Sequence changes in a minibinder against a Rhizobiaceae family 2 glycosyl transferase

The target was a glycosyl transferase of family 2 from Rhizobiaceae, possibly a single domain of it.

Target sequence: MISVLIEAGQDDEALAMTLAMLVPGAVEGVISDVTIIDRGMNEASRTVADAAGCRIRPSSEVYEALLRARSDWLMMIEPGARLLPGWIDRLASHLGYDGRPARFKRAQQVRASVLERFRQQRSALAFGLVVKKSAIAPRLEGAVGLRDVAKLVKPVTLDCAIVPAGRSPRPA

Starting binder: MSTGFLARALRESARRQSSAAPAEPSANAESSDSEPVARHQVGNFELFVFVARDDSKLSIVVFLLNPDSEEDRAIIEKLKKLL

In silico complex, binder last:
Amino acid sequence: MISVLIEAGQDDEALAMTLAMLVPGAVEGVISDVTIIDRGMNEASRTVADAAGCRIRPSSEVYEALLRARSDWLMMIEPGARLLPGWIDRLASHLGYDGRPARFKRAQQVRASVLERFRQQRSALAFGLVVKKSAIAPRLEGAVGLRDVAKLVKPVTLDCAIVPAGRSPRPA
Amino acid sequence: MSTGFLARALRESARRQSSAAPAEPSANAESSDSEPVARHQVGNFELFVFVARDDSKLSIVVFLLNPDSEEDRAIIEKLKKLL
Repeated sequence: MISVLIEAGQDDEALAMTLAMLVPGAVEGVISDVTIIDRGMNEASRTVADAAGCRIRPSSEVYEALLRARSDWLMMIEPGARLLPGWIDRLASHLGYDGRPARFKRAQQVRASVLERFRQQRSALAFGLVVKKSAIAPRLEGAVGLRDVAKLVKPVTLDCAIVPAGRSPRPA
Repeated sequence: MSTGFLARALRESARRQSSAAPAEPSANAESSDSEPVARHQVGNFELFVFVARDDSKLSIVVFLLNPDSEEDRAIIEKLKKLL
């Protein structure tokens, strides 16, 4: 089982998309709980999170959120990100047979430039993060954001694709 | 699982399946809201997950349907026409 953590702001549609994509994982029993770290959520975003049964914590409680997650395995994902089909089986296999920190691979799309793809690969949470809490627990006390957890590990890449949040159609 | 993450959505889906209530209040549905965000097979059931907008409020809507059931197959077809 895995606990999901998401830092969310004012984009309720992005949050709803990611939460909806996660629902099959909860049905299959892979996801145990979802925690939202409030990074300036508006009422619409809070309504989405509450209706989905997420726990909402203030941004000052990132460390507590990590410690109080129900599962030892943690998955950090950005609002607006979408895991492509097959992620449940691939994630479950990794949790069962591999103990290493992991991230998802970039979905094959033609729209992003080579430079944009390179930068996204270097982004802390653009491709998600999967890590055992117990493997990094001594170092979690310093975390003030979920990106700080990414600094503690060198993840392997799962053979399971993600469309990162930065590909959302937002007004420029 | 004792979390609330899915329980509300499943109860709402079960209520809608047992109810004859029409899906009339789709007044603010956008074209992107008519497609499932996720489709997943659970045993012999199919799970459909949507994001729907009603009066500027977003909700996550979950259907757990048996494609071998004539009633559920008819519901799947109606949902595709409404969404």

All structures and effects on binding here are computational predictions, not measurements.

Computed against the starting design, A38P was strongly negative for binding. Ala38, in the binder's first strand, had only grazed target Ala20 and Pro24, yet the mutant had no reliable pose. Proline lacks a backbone NH and may have distorted the strand.

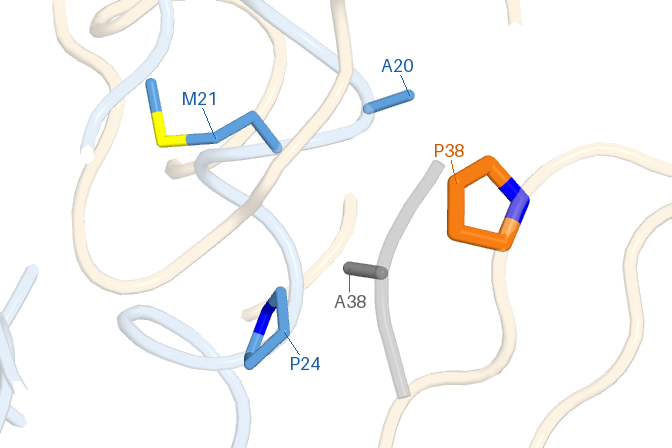
A38P laid onto the earlier pose near target Ala20, Met21 and Pro24, with the old side chain gray, the new one orange and target residues blue. Each close-up shows one of several predicted models, with close polar atoms joined by dashes; the text counts only contacts that most of the models share.

With F5Y/K57E installed, the binder was predicted to be about equivalent, and the incumbent stayed. Binder Phe5, in a loop, had packed against target Leu19, Leu22, Val23, Ala26, Val34, Ala52 and Cys54. Tyr5 made no consistent contact, perhaps because its hydroxyl suited this nonpolar pocket poorly. Glu57 brushed target Thr47, and binder Leu10 gained target Val23, while binder Leu47 and Val62 lost contacts. These shifts did not explain why vacating the pocket cost so little.

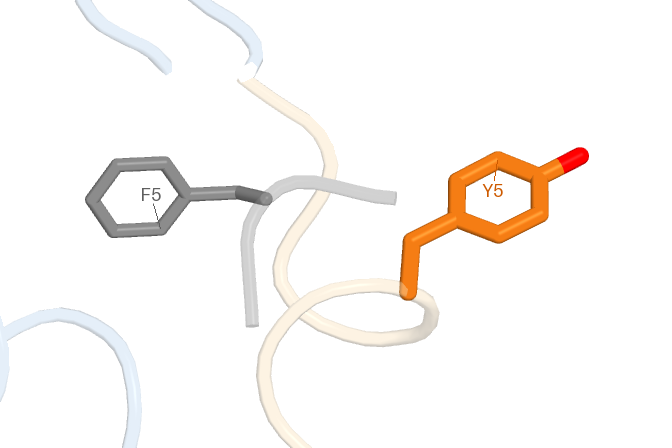
F5Y, with the old binder laid onto the new pose and no target residue close enough to draw.

R8S/V62L weakened predicted binding. Arg8, in the binder's first helix, had hydrogen-bonded to the backbone of target Asp50, and Val62, in the third strand, had packed on target Val23. No dependable pose remained. Serine was probably too short for that bond, although the two changes were not separated.

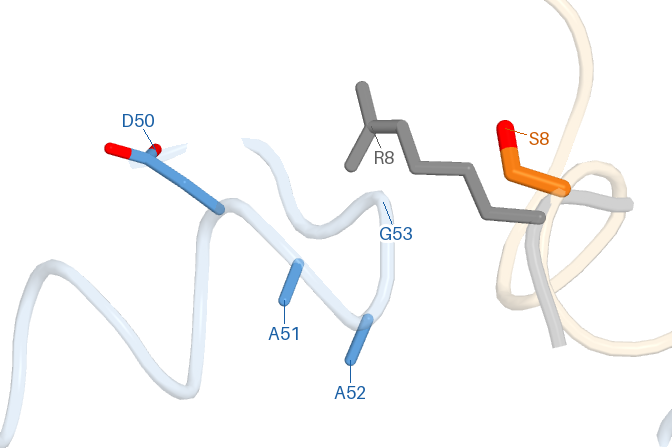
R8S near target Asp50, Ala51, Ala52 and Gly53.

With V49P, the binder likely ranked below the incumbent. Val49, in the second strand, had rested on target Ala20, Val23 and Pro24, and the mutant could not be placed with confidence. Proline plausibly disturbed both this hydrophobic packing and the strand's pairing.

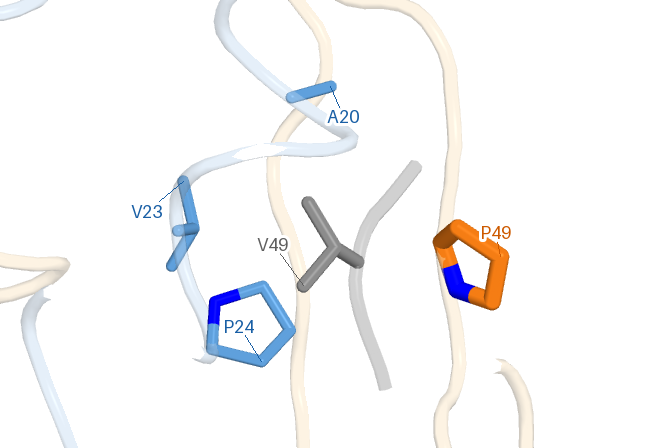
V49P laid onto the earlier pose near target Ala20, Val23 and Pro24.

The A38K mutant was expected to bind worse and was dropped. Its pose was uncertain. A long, charged side chain may not have fitted where alanine had lain beside target Ala20 and Pro24.

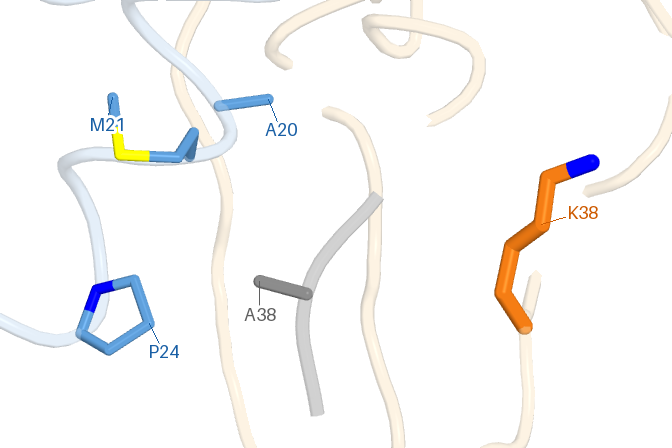
A38K laid onto the earlier pose near target Ala20, Met21 and Pro24.

Computed against the incumbent, L83Q was positive for binding and was carried forward. Neither leucine nor glutamine at the binder's C-terminus touched the target consistently, so the contacts did not explain the gain.

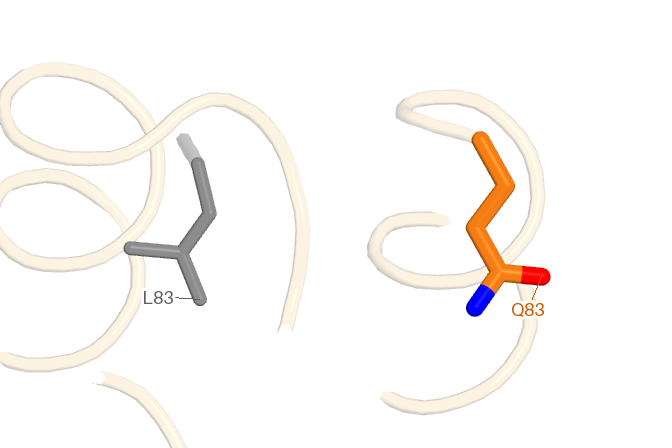
L83Q, with the old binder laid onto the new pose and no target residue within drawing range.

With A9L/L58V installed, the model indicated a superior binder, which became the incumbent. In the first helix, Ala9 had scarcely reached target Ala51, whereas Leu9 packed on both Ala51 and Ala52. In the third strand, Val58 kept leucine's contact with target Glu13 but not Asp12, and binder Ile60 gained target Ala16. Added nonpolar burial and valine's preference for strands could each have contributed.

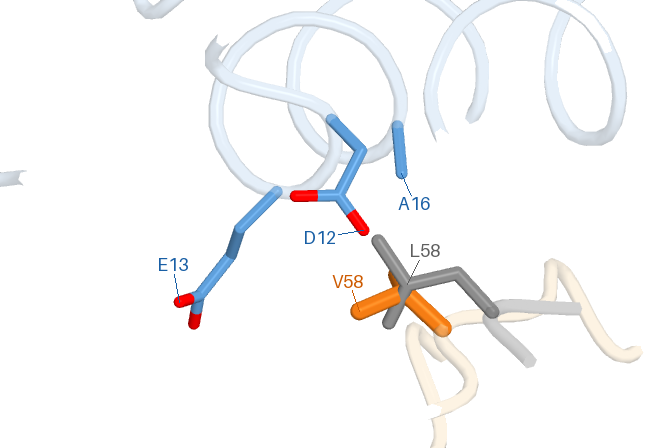
L58V near target Asp12, Glu13 and Ala16.

F5D/R53K reduced the computed strength of binding. Asp5 touched only target Gly53, leaving the phenylalanine's pocket. Lys53, in the second strand, kept arginine's salt bridge to target Glu13 but lost its packing there. Binder Thr3, Leu6 and Leu10 found new contacts, while Leu47 and Val62 lost target Val27 and Val23, respectively. Since the Tyr5 mutant had left the pocket without penalty, aspartate's charge or the change at 53 may have mattered more than the vacancy.

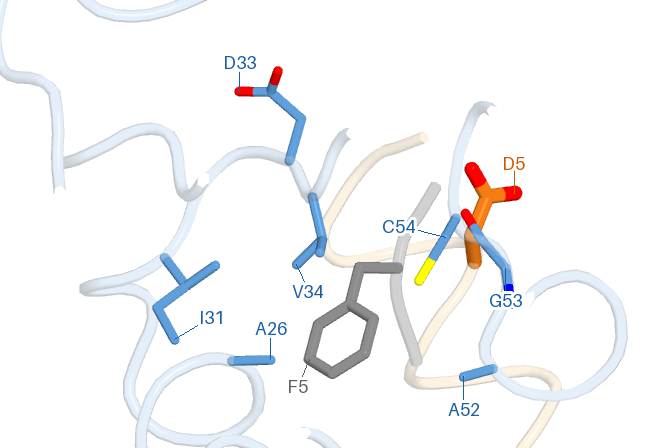
F5D near target Ala26, Ile31, Asp33, Val34, Ala52, Gly53 and Cys54.

With V42K, the predicted ranking fell far below the incumbent. Val42, in the first strand, had packed on target Val27, and the mutant lacked a credible pose. Lysine was probably a poor partner for that nonpolar side chain, even with target Glu28 nearby.

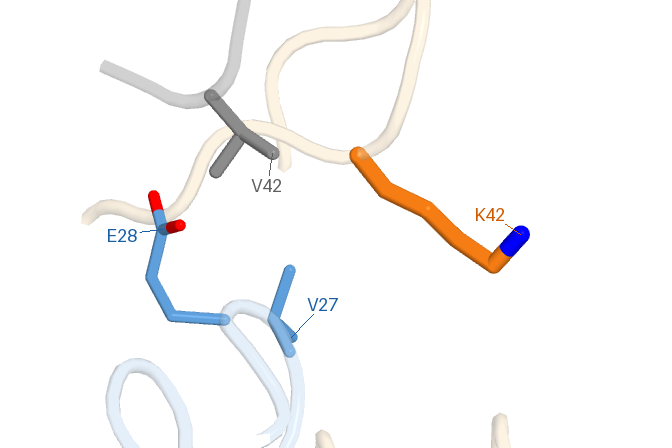
V42K laid onto the earlier pose near target Val27 and Glu28.

The E35T mutant was predicted to bind better and was kept. Glu35, in the first strand, had made no stable contact, whereas Thr35 packed on target Met17. Threonine favors strands and carries a methyl group, which likely extended the binder's nonpolar face.

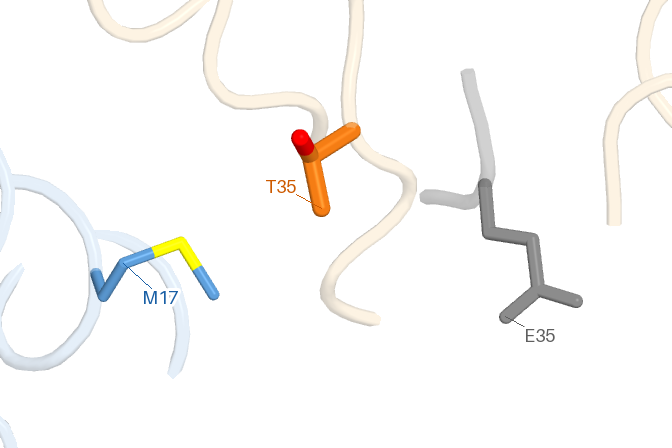
E35T beside target Met17, with the old binder laid onto the new pose.

Computed against this incumbent, V42A/I60L was strongly negative for binding. Ala42 only skimmed target Val27 and Glu28. Leu60, in the third strand, retained isoleucine's contacts with target Ala16, Leu19 and Ala20, and binder Leu47 gained target Val23. Lost packing at 42 would agree with the V42K result, but the altered shape at 60 could not be excluded.

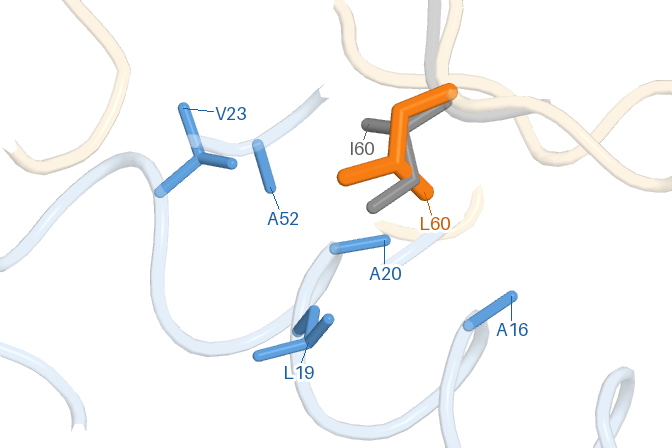
I60L near target Ala16, Leu19, Ala20, Val23 and Ala52.

With R8K/V37M installed, the binder was expected to be far inferior. Arg8 had bonded to the backbone of target Asp50 and packed on Ala51 and Gly53, while Val37, in the first strand, had covered target Met17, Ala20 and Met21. No trustworthy pose emerged. Lysine may have failed to replace the guanidinium group, or methionine may have crowded the target helix.

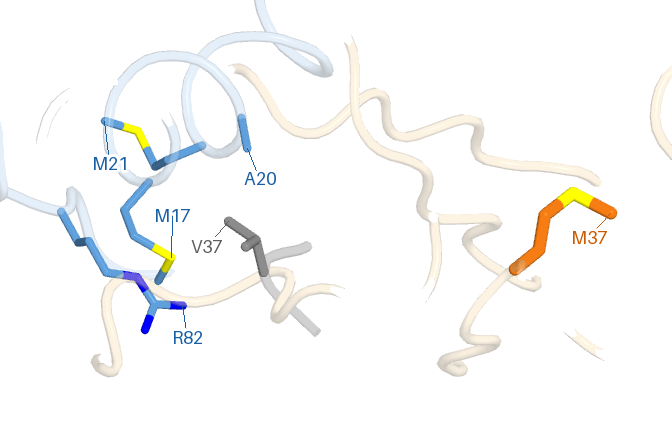
V37M laid onto the earlier pose near target Met17, Ala20, Met21 and Arg82.

A38K/V58S greatly weakened modelled binding. In this incumbent, Ala38 packed on target Pro24, and Val58 on target Asp12, Glu13 and Val48. The mutant's placement was unresolved. A38K had already been unfavorable alone, and the small, polar serine may have added to the loss.

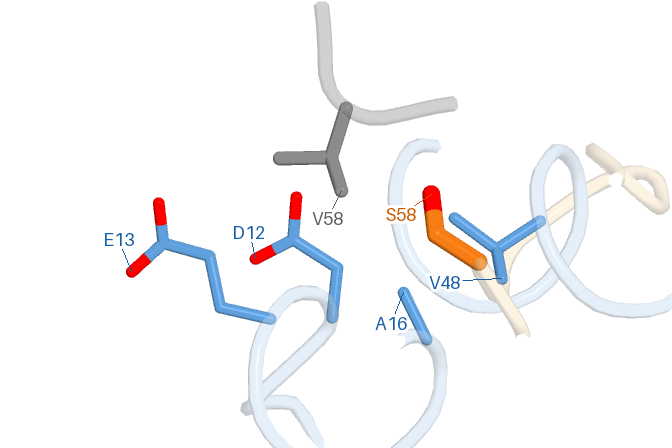
V58S laid onto the earlier pose near target Asp12, Glu13, Ala16 and Val48.

With R8S alone, the binder likely ranked below the incumbent. Ser8 lost the hydrogen bond to target Asp50 and made only glancing contact with Ala51, Ala52 and Gly53. This suggested that arginine's reach and hydrogen bonding were useful here.

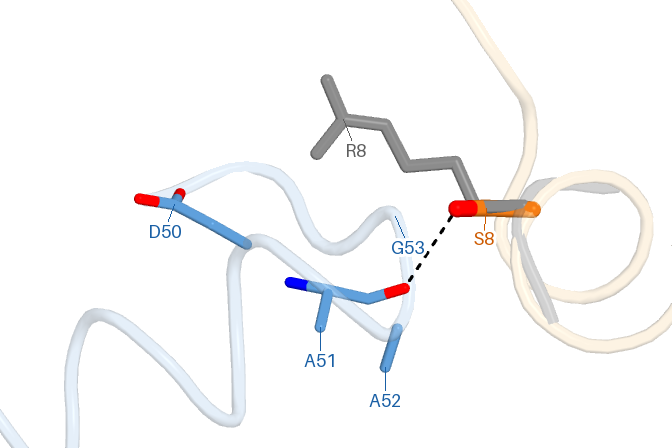
R8S beside target Asp50, Ala51, Ala52 and Gly53.

The V49A/K57E mutant was computed to bind worse and was set aside. Ala49 still met target Ala20 and Val23, and position 57 stayed off the interface. Binder Leu6 shifted from target Ala26 to Ala52, and binder Leu47 from target Pro24 to Val23. K57E had appeared earlier in a neutral pair, so thinner packing by alanine was the likelier, though unproven, cause.

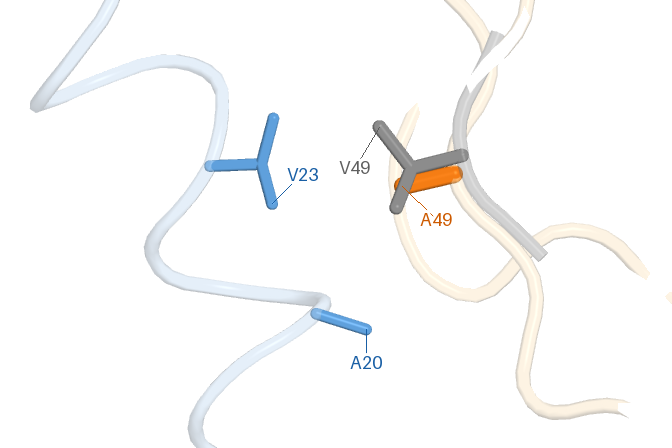
V49A near target Ala20 and Val23.

Computed against the same incumbent, V49P was strongly negative for binding. Val49 had packed on target Ala20 and Val23, and proline again yielded no reliable pose. The intervening gains evidently did not offset the probable damage to the strand.

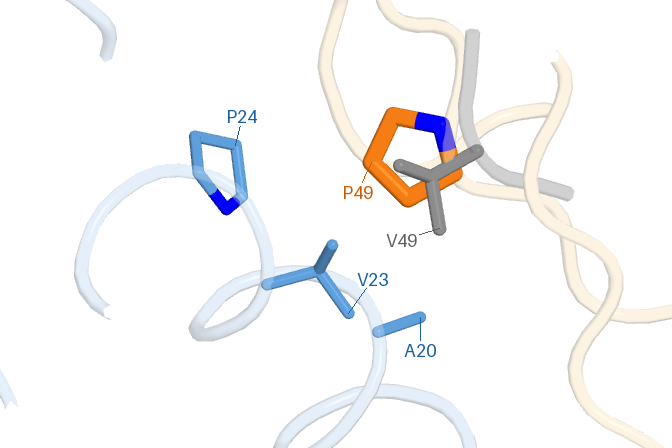
V49P laid onto the earlier pose beside target Ala20, Val23 and Pro24.

With L6G/S18K installed, the binder was predicted to be superior and replaced the incumbent. Leu6, in the loop, had packed on target Ala26 and Val27, whereas Gly6 formed a backbone-to-backbone hydrogen bond with target Ala52. Glycine's flexibility may have allowed this approach. Binder Val62 lost target Val23. Position 18, in the first helix, made no lasting contact before or after, but an indirect contribution remained possible.

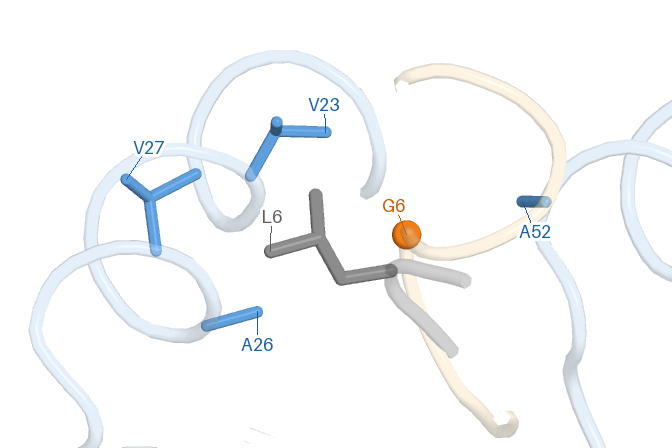
L6G near target Val23, Ala26, Val27 and Ala52.

The best design overall carried L6G/A9L/S18K/E35T/L58V/L83Q. It was predicted to bind far better than the starting design, with a confidently modelled interface.

Final binder: MSTGFGARLLRESARRQKSAAPAEPSANAESSDSTPVARHQVGNFELFVFVARDDSKVSIVVFLLNPDSEEDRAIIEKLKKLQ

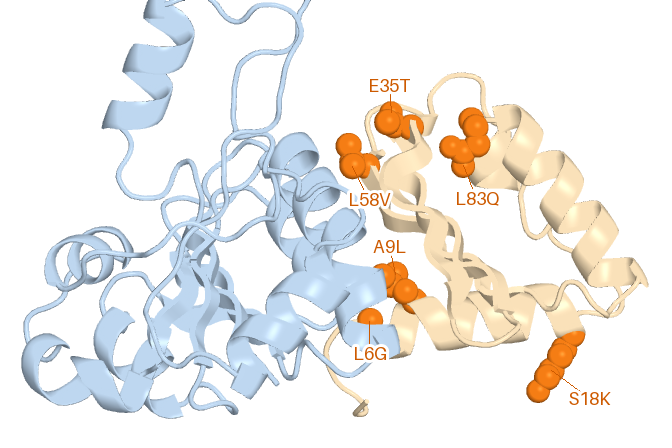
The final complex, with the target pale blue, the binder pale orange and side chains that differ from the start as orange spheres.

The predictions favored a largely nonpolar sheet laid against the target's helical surface from Ala16 to Val27. Binder Thr35, Val37, Val42, Val49 and Ile60 supplied branched side chains, supported by Leu47, Val51 and a small alanine at 38. At the edges, Val58 packed on target Glu13, binder Arg53 formed a salt bridge with that residue, and binder His40 hydrogen-bonded to target Glu28, although His40 was never varied.

Near the binder's N-terminus, the favored arrangement placed Gly6 and Leu9 against target Ala52, with Phe5 in the hydrophobic pocket, though the tyrosine mutant left its importance uncertain. Arginine was preferred to serine at 8, even though it only packed on target Ala51 in the final model. The predictions argued against proline at 38 or 49, lysine at 38 or 42, and serine at 8. Less certainly, because they were tested only in pairs, they also disfavored aspartate at 5 and smaller side chains at 42 or 49.